Interviewer: The target is endoribonuclease YbeY from Alcanivorax borkumensis: MNGIPTPTVDIQWASDAPDAPDETHLCEWVRHAAIAAGGVVGDITLRIVDEEEIRTLNRDYRDKDAPTNVLSFPFEMPEGLPEGAMDPLVGDIIICAAVVRREANEQHKPLVAHWAHMVTHGVLHLLGYDHIDDDDAIVMETLEIRALGELGFPDPYSPAQQESQAQPENTELNP

The starting nanobody, numbered sequentially, is: EVQLVESGGGVVQPGGSLRLSCVASRITLGFLPAAWYRQTPGNQRDWLATIFSNGRIIYADSVKGRFTVSRDNAKNTVYLQMNSLRPEDTALYYCRDEMREYWGQGTLVTVSS

Modelled complex:
């Protein structure tokens, strides 16, 4: 962690989520995932939303009219924005607390472990990792397992963890 | 279907002010990045300003200090307050959703005496 650049994290509470991790833990997990991916300088926003807001985003930006657990929106420089005109921006992560809670219950996972996985997953997607083909999935999943293990959480992709997954895209592939 | 609609354009004298609005149907502009552009005939669209999810706003040098971006999450609306208008500000003004690369129809601003 020393000398590896970490992001500035902004937490936006757009939903009543009393059983979500506190801001200290959420910020720690975002920074930890960024370090595991080699570090990044810039701002990351983590927004906690309800099902209606994430459904709207999923429909409008992913063409899927359904709630989902996490969406990542990397910042891309507009064509007219001069290089070096601003401090770096990394992007935005949107997590639906109700979906995370429901999935943790369905998959028989501790809620805190599922939150940590979703935050880590969202950060890696924001940084350009994906889960689309087998080679990319191995790289991304390996980073997730290592980052989560360092935080004290179990491997989210173990056979026991995956026996109850009914929506792999919502848990593991949803950018 | 998502649409961006600009309004508030018109004719104004040099030194005057106008407030433009950009309303998006069925998407939330209150959090994702949005931008204002303008275009004169025969030219490319010029970037003017961008508002980001964390509330940061960046302006092009040509409008800094004269134009102000704001937004109203409840109305799904982004605003451009234009003050101290000059004849060279005459253009068609567009808002843009930076995540979908979607353009509105534009609203015309004419600054002339």
């Amino acid at each position: 962690m020393n000398g590896i650049p970490t992001p500035t994290v902004d937490i936006q509470w757009a939903s009543d989520a009393p059983d979500a991790p506190d801001e200290t833990h959420l910020c720690e997990w975002v920074r930890h995932a960024a370090i595991a991916a080699g570090g990044v300088v810039g701002d990351i926003t983590l927004r906690i939303v309800d099902e209606e807001e994430i459904r709207t985003l999923n429909r409008d930006y992913r063409d899927k009219d359904a709630p989902t657990n996490v969406l990542s929106f990397p910042f891309e420089m507009p064509e007219g924005l001069p290089e070096g005109a601003m401090d770096p921006l990394v992007g935005d992560i949107i997590i639906c607390a109700a979906v995370v809670r429901r999935e943790a219950n369905e998959q028989h996972k501790p809620l805190v472990a599922h939150w940590a996985h979703m935050v880590t997953h969202g950060v890696l997607h924001l940084l350009g990792y994906d889960h689309i083909d087998d080679d990319d999935a191995i790289v991304m999943e390996t980073l997730e397992i290592r980052a989560l293990g360092e935080l004290g959480f179990p491997d989210p992709y173990s056979p026991a963890q995956q026996e109850s997954q009914a929506q792999p895209e919502n848990t593991e592939l949803n950018p | 279907e998502v649409q961006l609609v600009e309004s508030g354009g018109g004719v104004v004298q040099p030194g005057g002010s106008l407030r433009l609005s950009c309303v998006a149907s069925r998407i939330t502009l209150g959090f994702l990045p949005a931008a204002w552009y303008r275009q004169t005939p025969g030219n490319q669209r010029d970037w003017l300003a961008t508002i980001f999810s964390n509330g940061r706003i960046i302006y092009a040098d040509s409008v800094k200090g004269r134009f102000t971006v704001s937004r109203d999450n409840a109305k799904n609306t982004v605003y451009l307050q234009m003050n101290s208008l000059r004849p060279e500000d005459t253009a068609l003004y567009y808002c843009r959703d930076e995540m979908r690369e979607y353009w509105g129809q534009g609203t015309l601003v004419t600054v002339s005496s």

Designer: Structures and binding effects here are computed estimates, untested by experiment.

Interviewer: Take F52Y+I58F+R100I. Binder F52 touches target F75, M86 and L89, I58 touches target L81 and M86, and R100 meets target D60 and Y61. Which direction does binding move?

Designer: Nowhere; the prediction stays flat. Y52 and F58 remain on the target's hydrophobic loop, which may explain the tolerance, while I100 keeps only target Y61. The start remains the parent, our best so far.

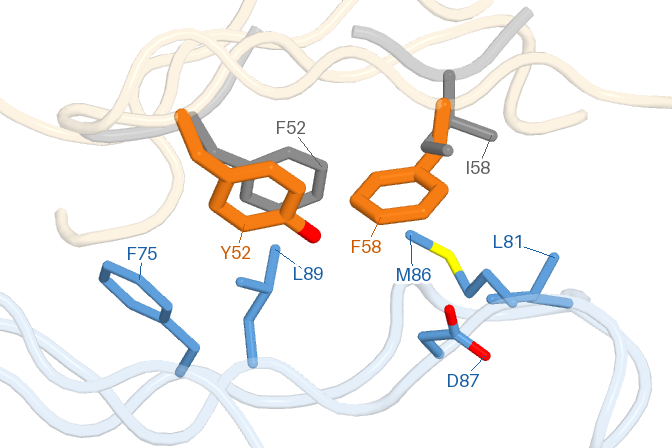
I58F and F52Y near target F75, M86 and L89, with old side chains gray, new ones orange and target residues blue. These views use one predicted model apiece and draw its polar contacts as dashes; only those that persist from model to model count as bonds in the text.

Interviewer: Binder F31 rests against target R47, D92 and I94, and D97 hydrogen-bonds to target Y61. Would F31R+D97T disrupt binding?

Designer: Yes, severely, in the prediction, and no reliable placement emerges. Arginine might repel target R47, but either change could be responsible.

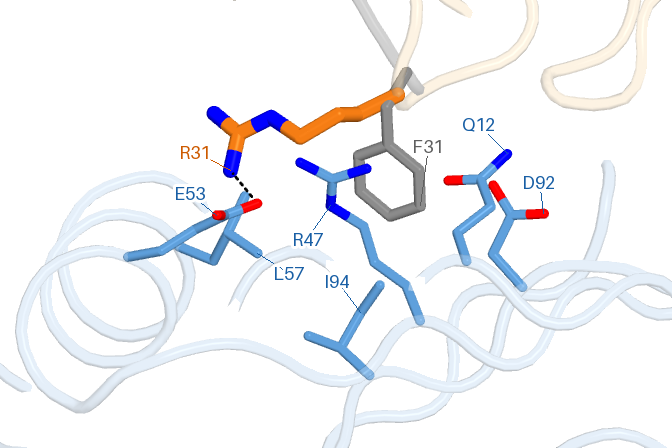
F31R with target R47, D92 and I94.

Interviewer: Binder T28 has no stable contact. How does T28S compare with the parent?

Designer: Its predicted affinity matches closely, so the parent stays. The S28 backbone bonds to target Y61 while binder I27 leaves target D60, possibly an even trade.

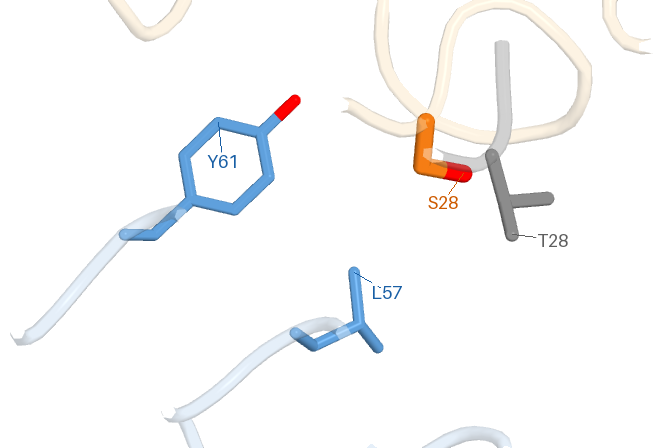
T28S with target L57 and Y61.

Interviewer: How does binding shift with T28S+I58Y, which also replaces the isoleucine against target L81 and M86?

Designer: It shifts upward in the model, making this the parent. Y58 lies against target M86, D87 and L89 and hydrogen-bonds to D87. Since T28S alone is neutral, tyrosine probably supplies the gain, its ring and hydroxyl suiting a loop both greasy and acidic.

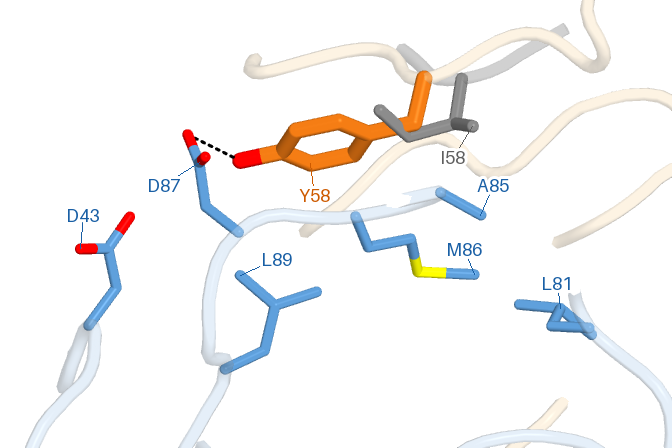
I58Y with target M86, D87 and L89.

Interviewer: Binder R26 pairs with target D60, L32 touches target Y61 and F73, and F52 touches target F75, L89 and G91. Is R26Y+L32K+F52R likely to be harmful?

Designer: Yes, likely very harmful, by the prediction. R52 forms salt bridges with target D43 and D92, but the binder shifts, Y26 loses the D60 pairing and K32 loses F73. New charges apparently cannot replace the lost contacts.

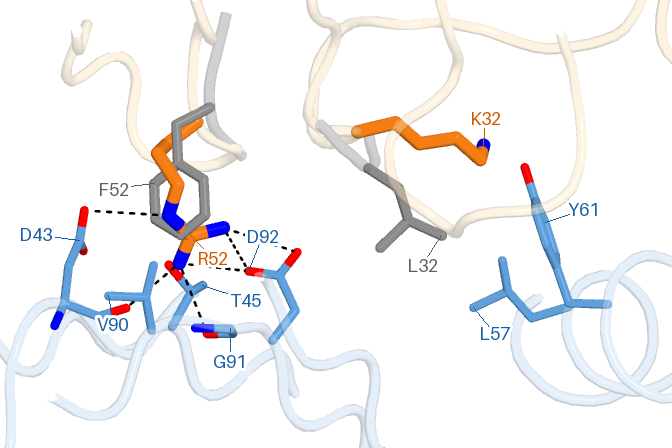
F52R and L32K with target D43, Y61 and D92.

Interviewer: Now F52I alone, replacing that same ring. Stronger or weaker?

Designer: Stronger, as predicted, and it becomes the parent. I52 retains only target L89, and binder S53 trades its hydrogen bond to target T45 for simple contact. A smaller hydrophobe may fit more easily, but the contacts don't explain the gain.

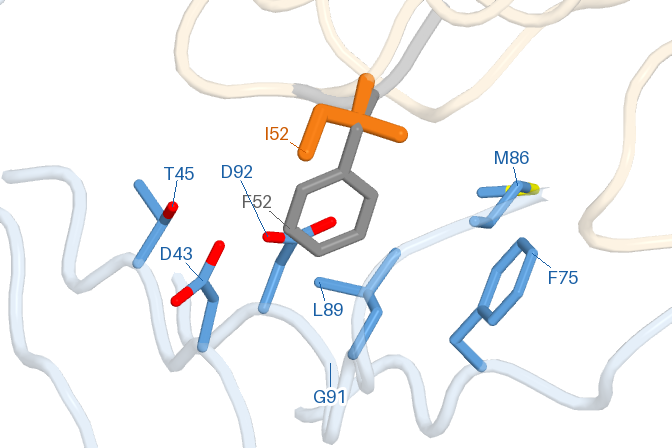
F52I with target F75, L89 and G91.

Interviewer: Binder R100 now leans on target Y61. Where does binding go with R100K?

Designer: Predicted binding stays level, and the parent stands. Lysine keeps Y61 and bonds to the target's D60 backbone, so one long, positive side chain seems to substitute for another.

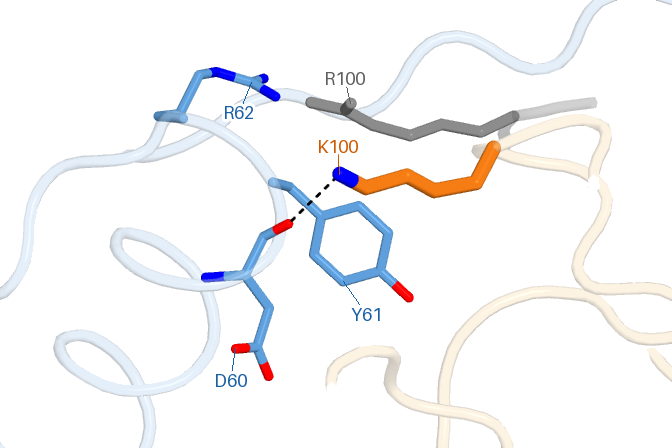
R100K with target D60 and Y61.

Interviewer: Binder F31 touches target T45, R47, D92 and I94, while Y58 holds target M86 and D87. Would F31H+Y58K disrupt binding?

Designer: Yes, the predicted loss is large, with no dependable bound arrangement. Making both sites more polar may remove too much hydrophobic contact.

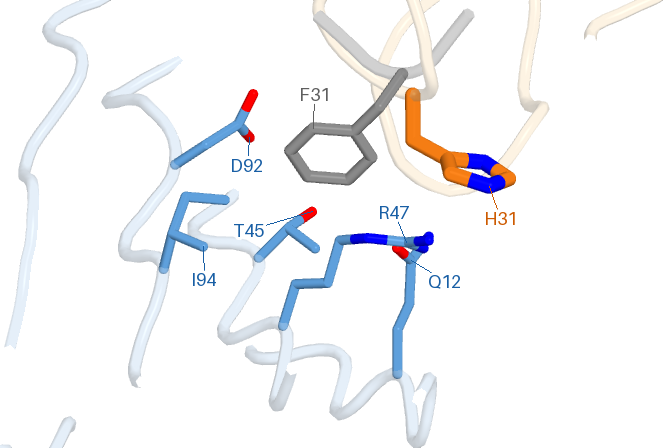
F31H with target T45, R47, D92 and I94.

Interviewer: Binder R56 and Y58 both engage target D87, and E98 touches target F75. How does R56A+Y58E+E98G compare with the parent?

Designer: It falls far short in predicted affinity. A56 loses the salt bridge, E58 keeps only target M86, and G98 just grazes target E76. Removing both partners of D87 and putting an acid nearby plausibly hurts.

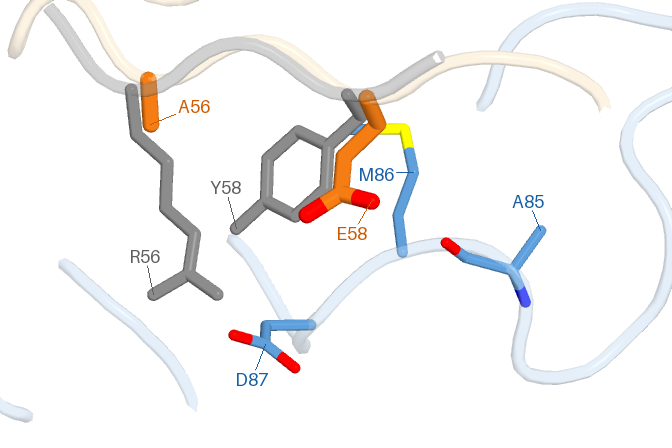
Y58E and R56A with target M86 and D87.

Interviewer: Consider F31Y+A34M+R100G. Binder F31 sits by target R47, A34 has no lasting contact, and R100 touches target Y61. Does binding shift?

Designer: Sharply downward, in the model. Y31 keeps target R47 and I94, M34 gains nothing, and G100 hardly reaches Y61. Binder S28 also loses its bond to Y61, and L32 leaves target Y61 and F73, so that aromatic patch may be poorly covered.

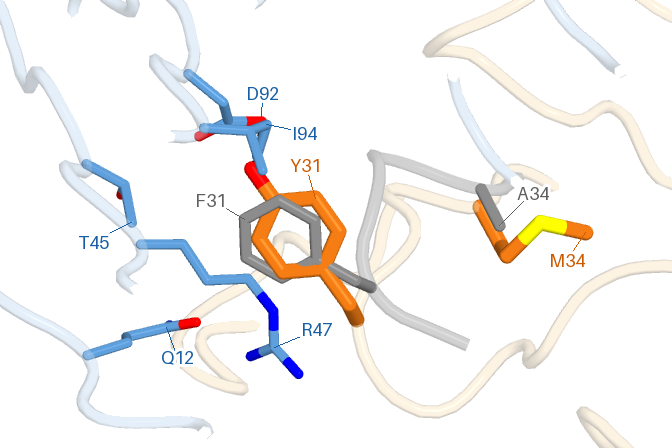
F31Y and A34M with target R47 and I94.

Interviewer: Is S28T+F31I+Y58I likely to be harmful? It alters the binder's contacts with target Y61, R47 and D87, respectively.

Designer: Yes, the predicted harm is large. I31 touches target R47, E53 and L57, while T28 and I58 lose the hydrogen bonds to Y61 and D87. Undoing the earlier favorable pair may explain part of it.

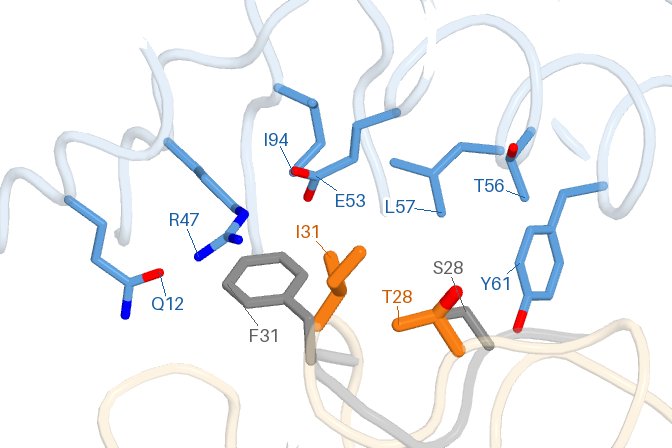
F31I and S28T with target R47, E53, L57 and Y61.

Interviewer: Next is S28Y+F31D+E98M, where the old residues meet target Y61, the R47 patch and F75. Stronger or weaker?

Designer: Weaker, by the prediction. Y28 gains target E53, T56 and L57, D31 pairs with R47, and M98 adds target P78. Losing the ring at 31 and binder R26's salt bridge to target D60 may outweigh all that.

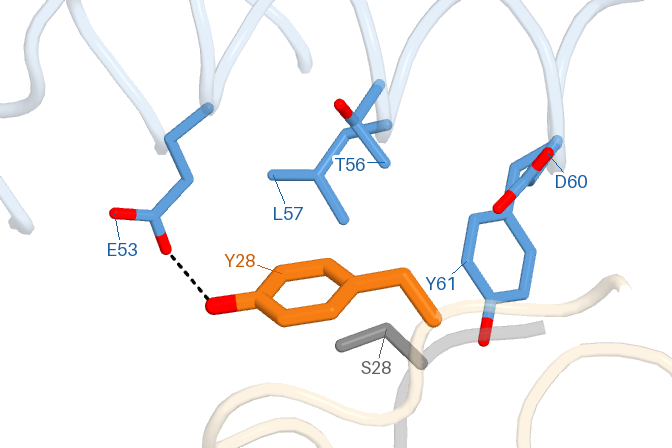
S28Y with target E53, T56, L57 and Y61.

Interviewer: Binder D97 hydrogen-bonds to target Y61. Which way does D97F move binding?

Designer: Downward, in the model. F97 finds no stable partner, and binder R26 loses its salt bridge to target D60. The bulky ring may unsettle the neighboring loops.

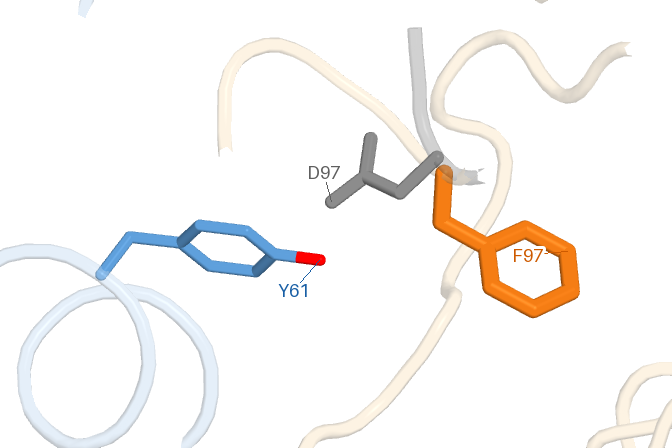
D97F with target Y61.

Interviewer: Binder F31 covers target T45, R47, D92 and I94, M99 touches target F73 and F75, and E101 has no regular partner. Would F31I+M99I+E101K disrupt binding?

Designer: No, it enhances predicted binding and becomes the parent. I31 keeps only R47, I99 meets target Y61 and F73, and K101 bonds to the target's E76 backbone, although binder D97 loses its hydrogen bond. Lysine may suit this acidic target, but no change is isolated, and F31I also appears in a much poorer candidate.

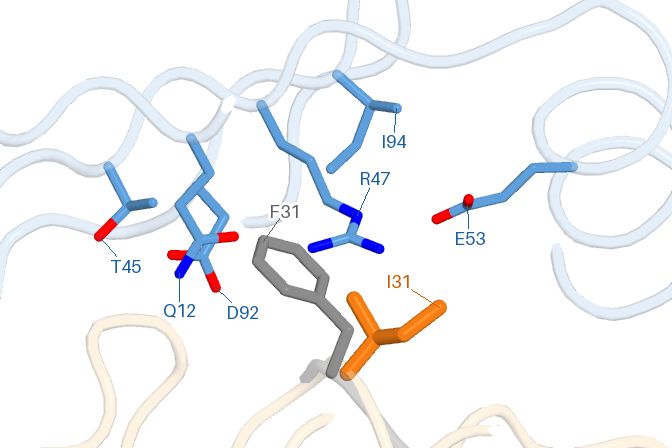
F31I with target T45, R47, D92 and I94.

Interviewer: Binder N54 touches target D10. How does N54Y compare with the parent?

Designer: It falls short in predicted affinity. Y54 hydrogen-bonds to target Q12 and R47, but binder I31 loses R47 and L32 loses target D92. The ring may displace more useful contacts.

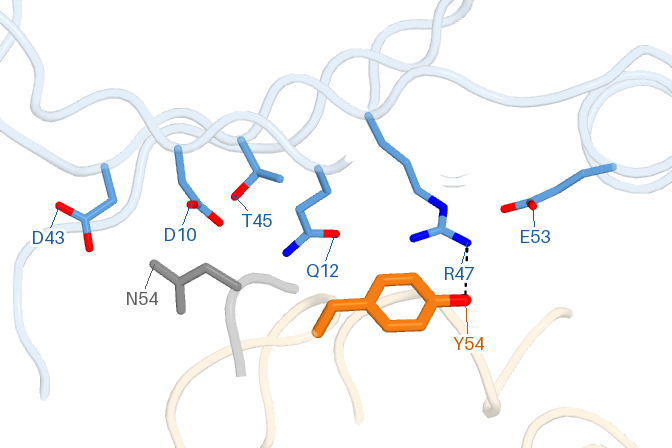
N54Y with target D10, Q12 and R47.

Interviewer: Binder I31 touches target R47, R96 brushes target P78, and R100 meets target D60 and Y61. How does binding shift with I31N+R96V+R100I?

Designer: The prediction shifts downward. N31 keeps R47, V96 has no stable contact, and I100 loses the bond to D60's backbone. Removing two positive charges may hurt, as may polarity at 31.

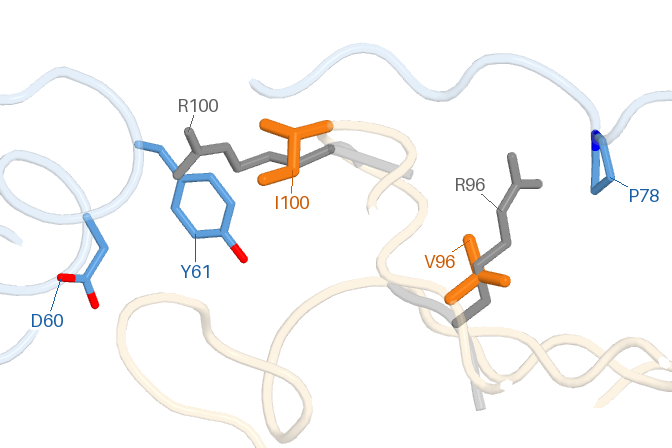
R100I and R96V with target D60, Y61 and P78.

Interviewer: Binder R26 pairs with target D60, R96 skims target P78, and E98 skims target F75 and P78. Is R26K+R96K+E98S likely to be harmful?

Designer: Yes, likely harmful, says the model. K26 scarcely reaches D60, K96 has no lasting partner, and S98 only brushes F75. The lost salt bridge is a plausible cause, despite the retained charge.

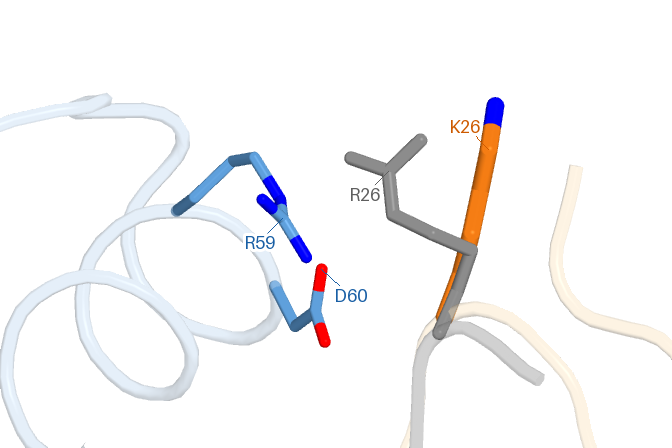
R26K with target R59 and D60.

Interviewer: Which design is best overall?

Designer: The one carrying T28S+F31I+F52I+I58Y+M99I+E101K, predicted to bind far better than the start, with a confidently modeled interface: EVQLVESGGGVVQPGGSLRLSCVASRISLGILPAAWYRQTPGNQRDWLATIISNGRIYYADSVKGRFTVSRDNAKNTVYLQMNSLRPEDTALYYCRDEIRKYWGQGTLVTVSS

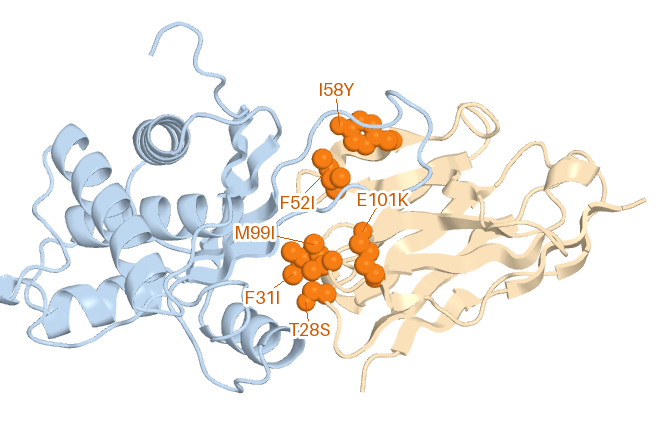
The final complex, with the target pale blue, the binder pale orange and side chains that differ from the start as orange spheres.

Interviewer: What does this target want from a binder?

Designer: The predictions favor hydrophobic cover for two patches. Binder L32 and I99 meet target Y61 and F73, supported by S28's backbone bond to Y61. Binder W47, T50, I52 and Y58 cover the target loop from L81 to L89. The clearest preferences are isoleucine at 52 and tyrosine at 58, which also bonds to target D87.

Around those patches, they favor polar partners for the target's acids: binder R26 for D60, S53 for D92, R56 for D43 and D87, arginine or lysine at 100 for D60's backbone, and perhaps K101 for E76's. Binder position 31 seems to suit phenylalanine or isoleucine against target R47.

They disfavor bulky rings at binder positions 54 and 97 and, judging only from combined changes, polar residues at 31 and charges at 32, 52 or 58. Added contacts often fail to help when existing ones are lost.